# Shaping a nanobody against a MerR-type target

The target was a bacterial HTH merR-type domain-containing protein.

Target sequence: MRIGELAQTCSVSRDTLRFYEERGLIRSSRSANGYRNYPVETVQLVLLIKTAQKLGFSLGEISQNVAELWQAADPEALVTRFIQDKLALVETRIDALVELRQALRQRLQDRCPLTLKGVPA

Starting nanobody, numbered sequentially rather than by an antibody scheme: DVQLVESGGGLVQPGGSLRLSCAYSGSISGIKAMDWYRQAPGKERELVAGIDIGGISEADSTNYADSVKGRFTISRDSAKNTVYLQMNSLKPEDTAVYYCNAYLQRDYNLRSYWGQGTQVTVSS

Backbone model:
Amino acid sequence: MRIGELAQTCSVSRDTLRFYEERGLIRSSRSANGYRNYPVETVQLVLLIKTAQKLGFSLGEISQNVAELWQAADPEALVTRFIQDKLALVETRIDALVELRQALRQRLQDRCPLTLKGVPA
Amino acid sequence: DVQLVESGGGLVQPGGSLRLSCAYSGSISGIKAMDWYRQAPGKERELVAGIDIGGISEADSTNYADSVKGRFTISRDSAKNTVYLQMNSLKPEDTAVYYCNAYLQRDYNLRSYWGQGTQVTVSS
């Protein structure tokens, strides 16, 4: 299928598809007229990549798992595990940021801005 | 919209170095990737180097065309809204117009923005 048909089918921009191709996430071949052609199987992959990027997965995370995903006997179970792992990592980062916020607030409370006793009464 | 302004091009001898800069401005929230492309006379535009902006859980990642690996380095200074291409050990075949490109995510799609390009000429 051509890039315009793929873009319409997946509801993505042509720039999205060009970016995916430049990063090796999808592949095309050239027709005799010089147009890009994509295997019809590309639709599934584009929809998965689009969803993963919207959920905050980096292209590095997506690329690492694409080959495994294509070989999986149960792709939905594998995607669920990827989401669970990402959520656990995000929750760890949230906990660290909460601790940092508390530490910063405590340092502000420990400062004594009213100890400007260099001004004699 | 996003505006991209390249600078740092010029004439350099083989074996020399240049650093290209791409300053980006405008509605820059949601930029997911910044790339350098080049186009030599009579050739198609090709990717030279790219930087994918990391999310919460990972650092930025970089990629390079095979022809420039080990010689070129892409980097980003987010405080200055600038992406750099350090080009070392330049060869005559590196002569091209170099373009900065940004991919910005809005809604559920990427949109590409391009600079006007900067000429790099490698010749004795």

Nothing here was measured experimentally; all structures and binding effects are computational predictions.

## CDR3 and the surface around target Phe19

Round 1 tried L110F/S112D in the binder's CDR3. Leu110 had rested against target Thr16 and Phe19, its backbone hydrogen-bonded to Ser13 and Thr16, while Ser112 had contacted target Asp15. Bearing these mutations, the binder was predicted to bind far less strongly. No reliable pose emerged. Crowding at 110 or repulsion from target Asp15 could have been responsible.

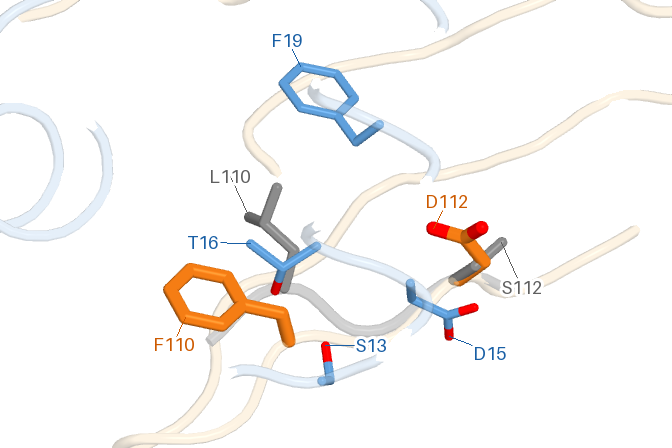
L110F/S112D overlaid on the earlier pose, with old side chains gray, new ones orange, and target Ser13, Asp15, Thr16 and Phe19 blue. Throughout, dashed lines are the polar contacts of just the one model drawn; the text counts only contacts that most of the models share.

Round 2 built A33E/R111K from the same baseline, the starting design. Ala33 in CDR1 had touched target Phe19, and Arg111 had grazed target Asp15. The variant was the weaker predicted binder and could not be placed confidently. A charge against the aromatic ring was a plausible, unisolated cause.

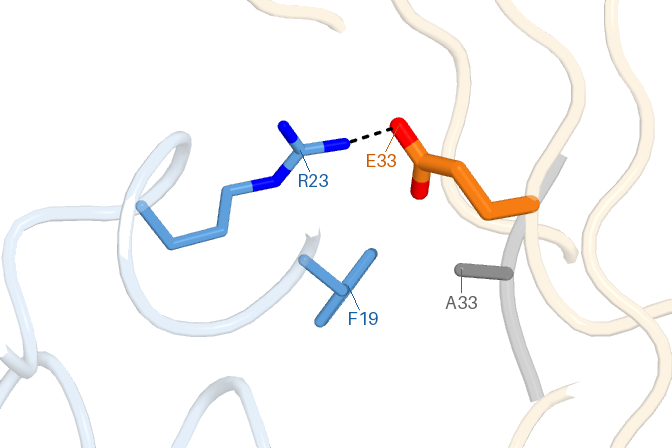
A33E beside target Phe19 and Arg23.

Round 3 tested D52S/N109F. Asp52 in CDR2 had formed a salt bridge with target Arg23, and Asn109 had touched target Val12 and hydrogen-bonded to the Ser13 backbone. With this pair, predicted affinity fell sharply. The pose was uncertain, and losing either polar interaction might have contributed.

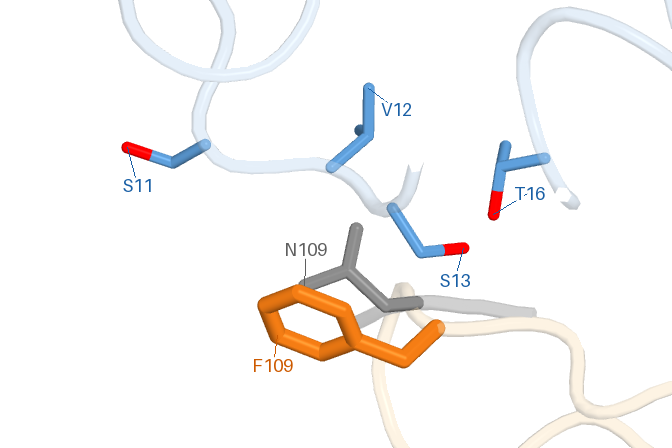
N109F beside target Val12, Ser13 and Thr16.

Round 4 made L110H alone, replacing the leucine against target Thr16 and Phe19. On this prediction, binding would be much weaker. No dependable pose resulted, but the single change suggested that this spot preferred an aliphatic side chain to a polar ring.

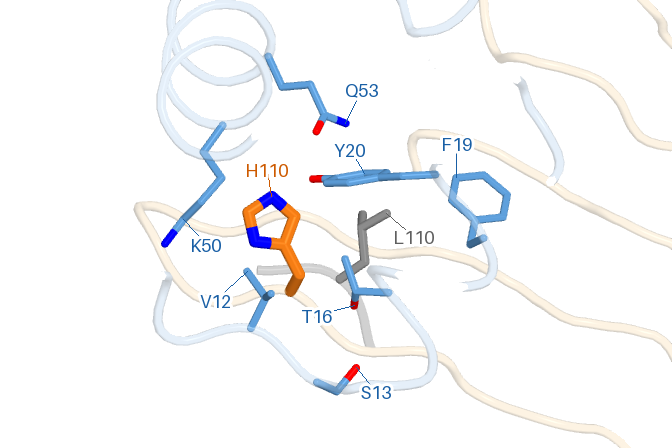
L110H among target Ser13, Thr16, Phe19 and Tyr20.

## Around target Arg23 and Glu22

Round 5 introduced D52I, replacing the aspartate paired with target Arg23. The mutation made predicted binding stronger and entered the baseline. Ile52 lay against target Phe19, Arg23, Leu59 and Gly60, while binder Asp35 still paired with Arg23. Binder Tyr37 and Tyr103 gained hydrogen bonds to target Glu22, although Asp35 also came near that like charge. Covering nonpolar surface was probably worth more than the surrendered salt bridge.

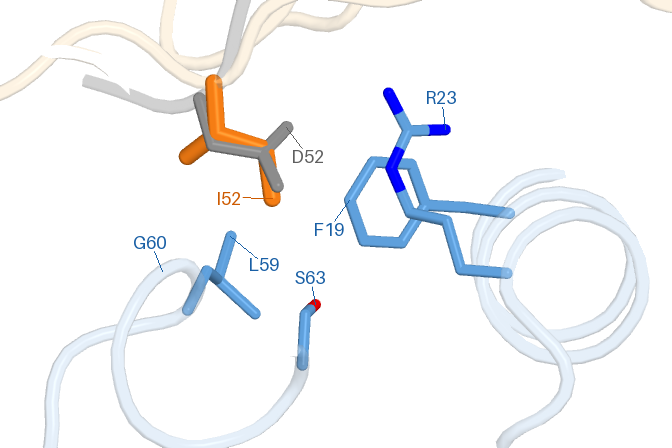
D52I beside target Phe19, Arg23, Leu59 and Gly60.

Round 6 tried I52D/E58Y, changing that isoleucine and binder Glu58, which had hydrogen-bonded to target Ser58. The variant was dropped, with far worse predicted binding. Asp52 recovered its salt bridge but lost the nonpolar contacts, Tyr58 leaned on target Glu61, and the bonds to target Glu22 vanished. The reversal likely hurt, though the tyrosine may have added to the cost.

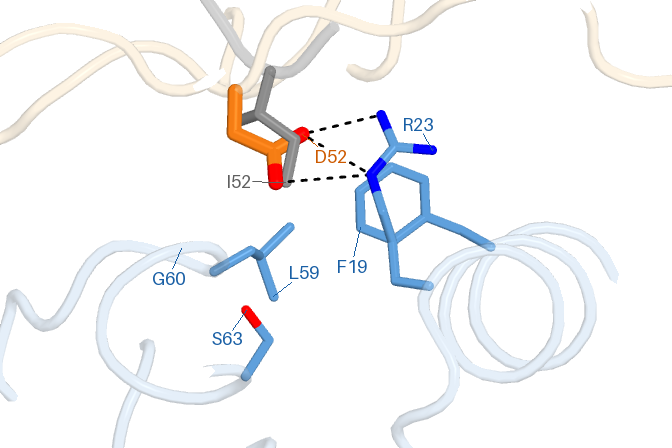
I52D beside target Phe19, Arg23, Leu59 and Gly60.

Round 7 changed the same residues with I52G/E58D. Bearing these, the binder was expected to bind less strongly. Gly52 only brushed target Arg23, and Asp58 kept the bond to target Ser58 but sat near negatively charged Glu61. New contacts from binder Ile56 and Ser57 apparently could not offset the lost packing or the repulsion.

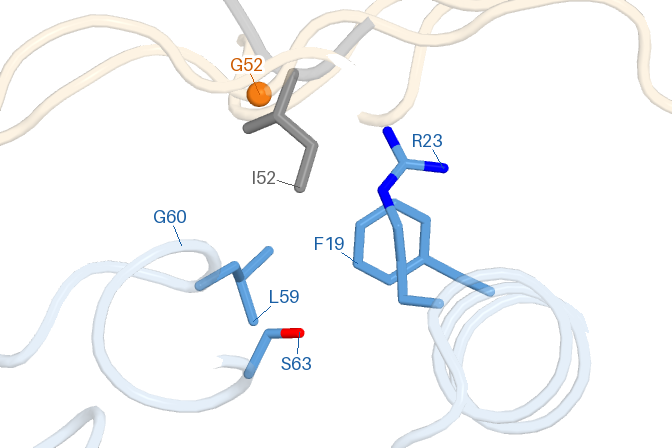
I52G beside target Phe19, Arg23, Leu59 and Gly60.

Round 8 built Y103I from the baseline, where Tyr103 in CDR3 had touched target Asp15 and Phe19 and hydrogen-bonded to Glu22. The variant was by far the weaker predicted binder. Ile103 retained only Phe19, and hydrogen bonds from binder Tyr37 to target Glu22 and binder Gln105 to target Gln53 also disappeared. The tyrosine's broad ring may have helped seat the surrounding interface.

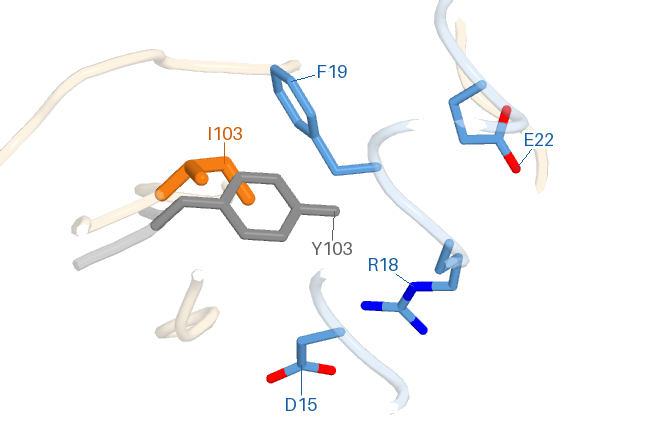
Y103I beside target Asp15, Arg18, Phe19 and Glu22.

## The CDR2 and CDR3 contact patches

Round 9 combined G55N/S57T/E58A in CDR2. Gly55 and Ser57 had lacked steady contacts, while Glu58 had bonded to target Ser58. With these mutations, predicted affinity rose, and all were carried forward. Asn55 hydrogen-bonded to the target Gly56 backbone, Thr57 bonded to target Lys86 and met Leu89 and Val90, and Ala58 touched target Glu61. Threonine's hydroxyl and methyl plausibly suited that mixed surface, and alanine removed an acid near Glu61, but none could be credited alone. The hydrogen bonds to target Glu22 were lost, suggesting they were dispensable.

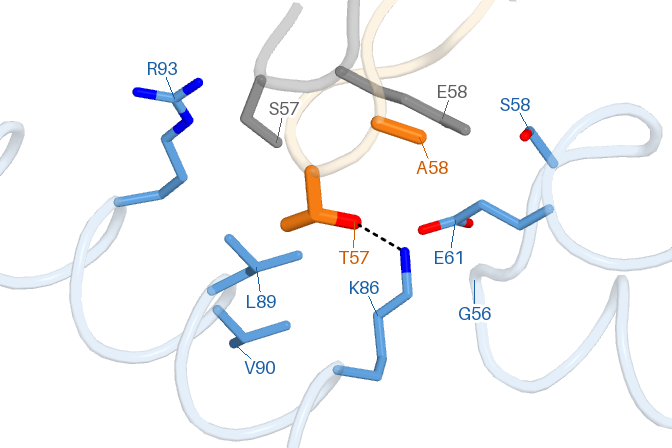
S57T/E58A near target Glu61, Lys86, Leu89 and Val90, with the old binder overlaid on the new pose.

Round 10 tested D35S/S112E. Asp35 in CDR1 had supplied the salt bridge to target Arg23, and Ser112 had sat against target Asp15, bonding through its own backbone. On this prediction, binding would be far weaker. With no trustworthy pose, the broken bridge and a new acid beside Asp15 both remained possible explanations.

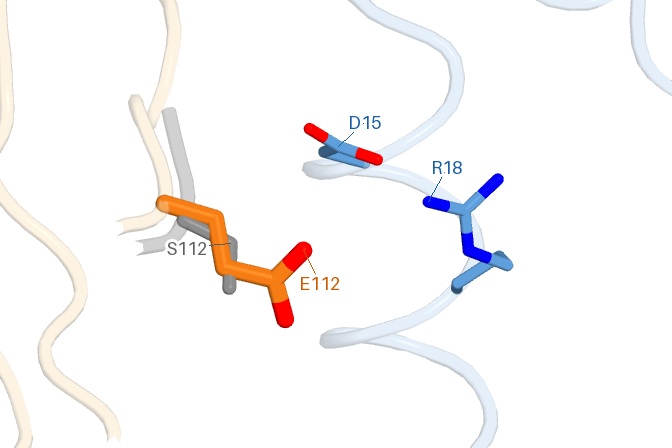
S112E beside target Asp15 and Arg18.

Round 11 tried I56L/A58G/N109M. Ile56 had contacted target Arg93, Ala58 target Glu61, and Asn109 target Val12 and Ser13. The combination made modelled binding weaker. Leu56 kept a backbone bond to Arg93 but lost the packing, Gly58 scarcely reached Glu61, and Met109 touched Val12 without bonding to Ser13. These losses may have added up.

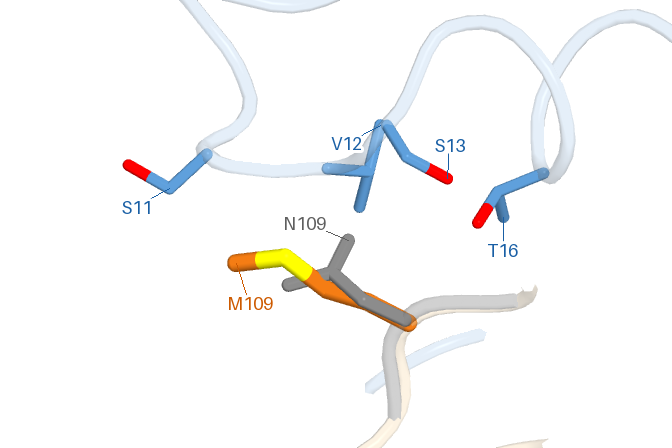
N109M beside target Val12, Ser13 and Thr16.

Round 12 introduced Y103W/N109L/L110Q. Tyr103 and Leu110 had both rested on target Phe19, and Asn109 had bonded to target Ser13. This variant was set aside, with much poorer predicted binding. Trp103 spread across target Asp15, Thr16 and Phe19, Leu109 found no lasting partner, and Gln110 bonded to target Ser13 and Thr16 but left Phe19. Binder Ile52 also lost Phe19, and Tyr108 lost target Gln53 and Lys54. As with histidine, polarity at 110 seemed a poor exchange for leucine's packing, though the other mutations could have contributed.

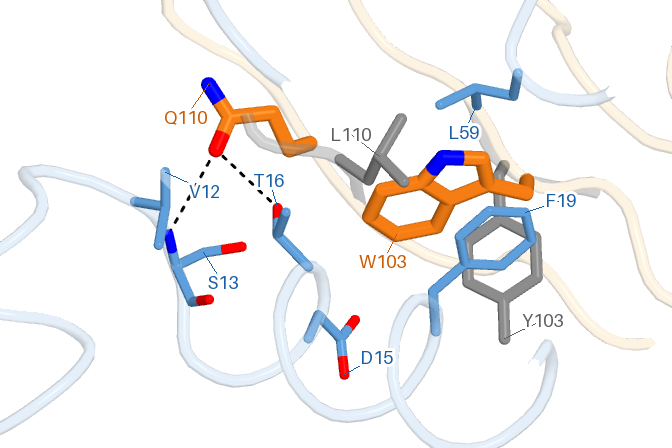
Y103W/L110Q among target Ser13, Asp15, Thr16 and Phe19.

Round 13 made N109S/S112A, shrinking the residues against target Val12 and Asp15, respectively. Bearing this pair, the binder was predicted to bind more strongly and became the baseline. Ser109 kept the bond to the target Ser13 backbone and added bonds to the Ser13 and Thr16 side chains. Ala112 preserved the contacts with Asp15, which evidently needed no hydroxyl. The richer network at 109 was a likely benefit, though it was not tested alone.

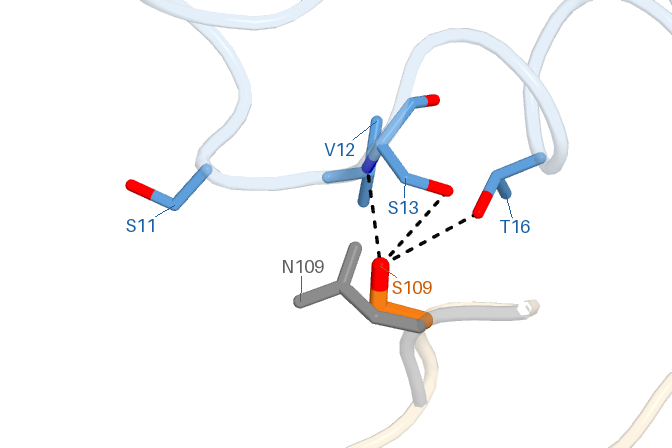
N109S beside target Val12, Ser13 and Thr16.

Round 14 built N55E from that baseline, replacing the asparagine bonded to the target Gly56 backbone. The variant was the weaker predicted binder. Glu55 touched target Ser58 but lost the bond, probably because a carboxylate cannot donate a hydrogen bond as an amide can.

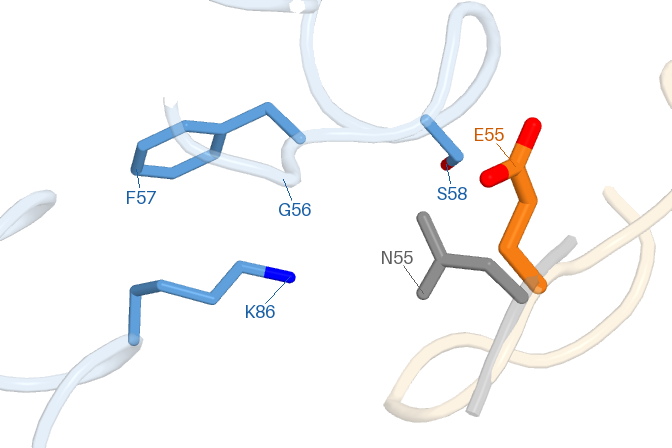
N55E beside target Gly56, Phe57, Ser58 and Lys86.

Round 15 tested D35F/I53F/S109V. Asp35 had paired with target Arg23, Ile53 had skimmed target Ser58, and Ser109 had bonded to target Ser13 and Thr16. With these mutations, computed affinity fell steeply, and no convincing pose remained. Removing the salt bridge, the hydroxyl or both was the likely cause.

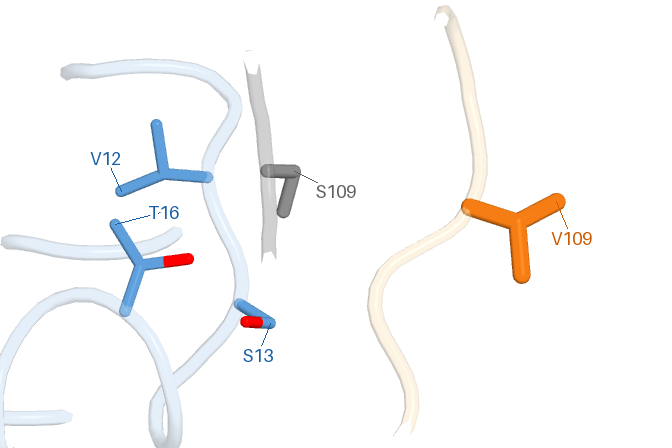
S109V overlaid on the earlier pose beside target Val12, Ser13 and Thr16.

Round 16 tried I53F/S109T, again replacing the isoleucine near target Ser58 and the serine bonded to target Ser13 and Thr16. On this prediction, binding would be about the same, so the baseline stayed. Phe53 remained peripheral, while Thr109 preserved serine's bonds and touched target Val12. This pointed to positions 35 and 109, rather than 53, as the trouble in the previous round.

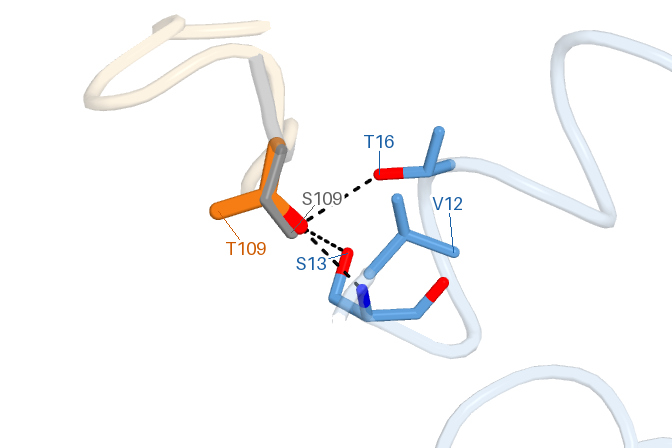
S109T beside target Val12, Ser13 and Thr16.

## The whole interface

The best design came from round 13. It carried D52I/G55N/S57T/E58A/N109S/S112A and was predicted to bind far better than the start, with a confidently modelled interface.

Final sequence: DVQLVESGGGLVQPGGSLRLSCAYSGSISGIKAMDWYRQAPGKERELVAGIIIGNITAADSTNYADSVKGRFTISRDSAKNTVYLQMNSLKPEDTAVYYCNAYLQRDYSLRAYWGQGTQVTVSS

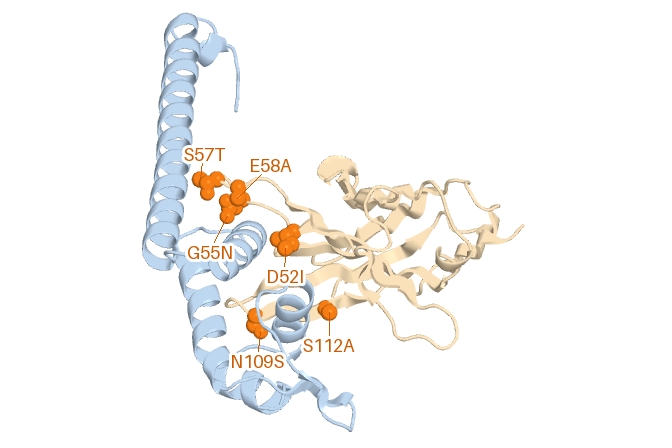
The final complex, with the target pale blue, the binder pale orange and side chains changed from the start as orange spheres.

The predictions favored a nonpolar cluster around target Phe19, formed by binder Ala33, Ile52, Tyr103 and Leu110, with Asp35 nearby to pair with target Arg23. Single mutations gave the clearest support for isoleucine at 52, tyrosine at 103, leucine at 110 and asparagine at 55, whose amide met the target Gly56 backbone. Combined mutations suggested a small hydroxyl-bearing residue at 109 for target Ser13 and Thr16, threonine at 57 against the target helix carrying Lys86 and Leu89, and small neutral residues at 58 and 112.

They disfavored polar replacements within the Phe19 cluster, hydrophobic residues at 109, the loss of binder Asp35, and acids facing target Asp15 or Glu61, although most of these warnings came from mutations made together.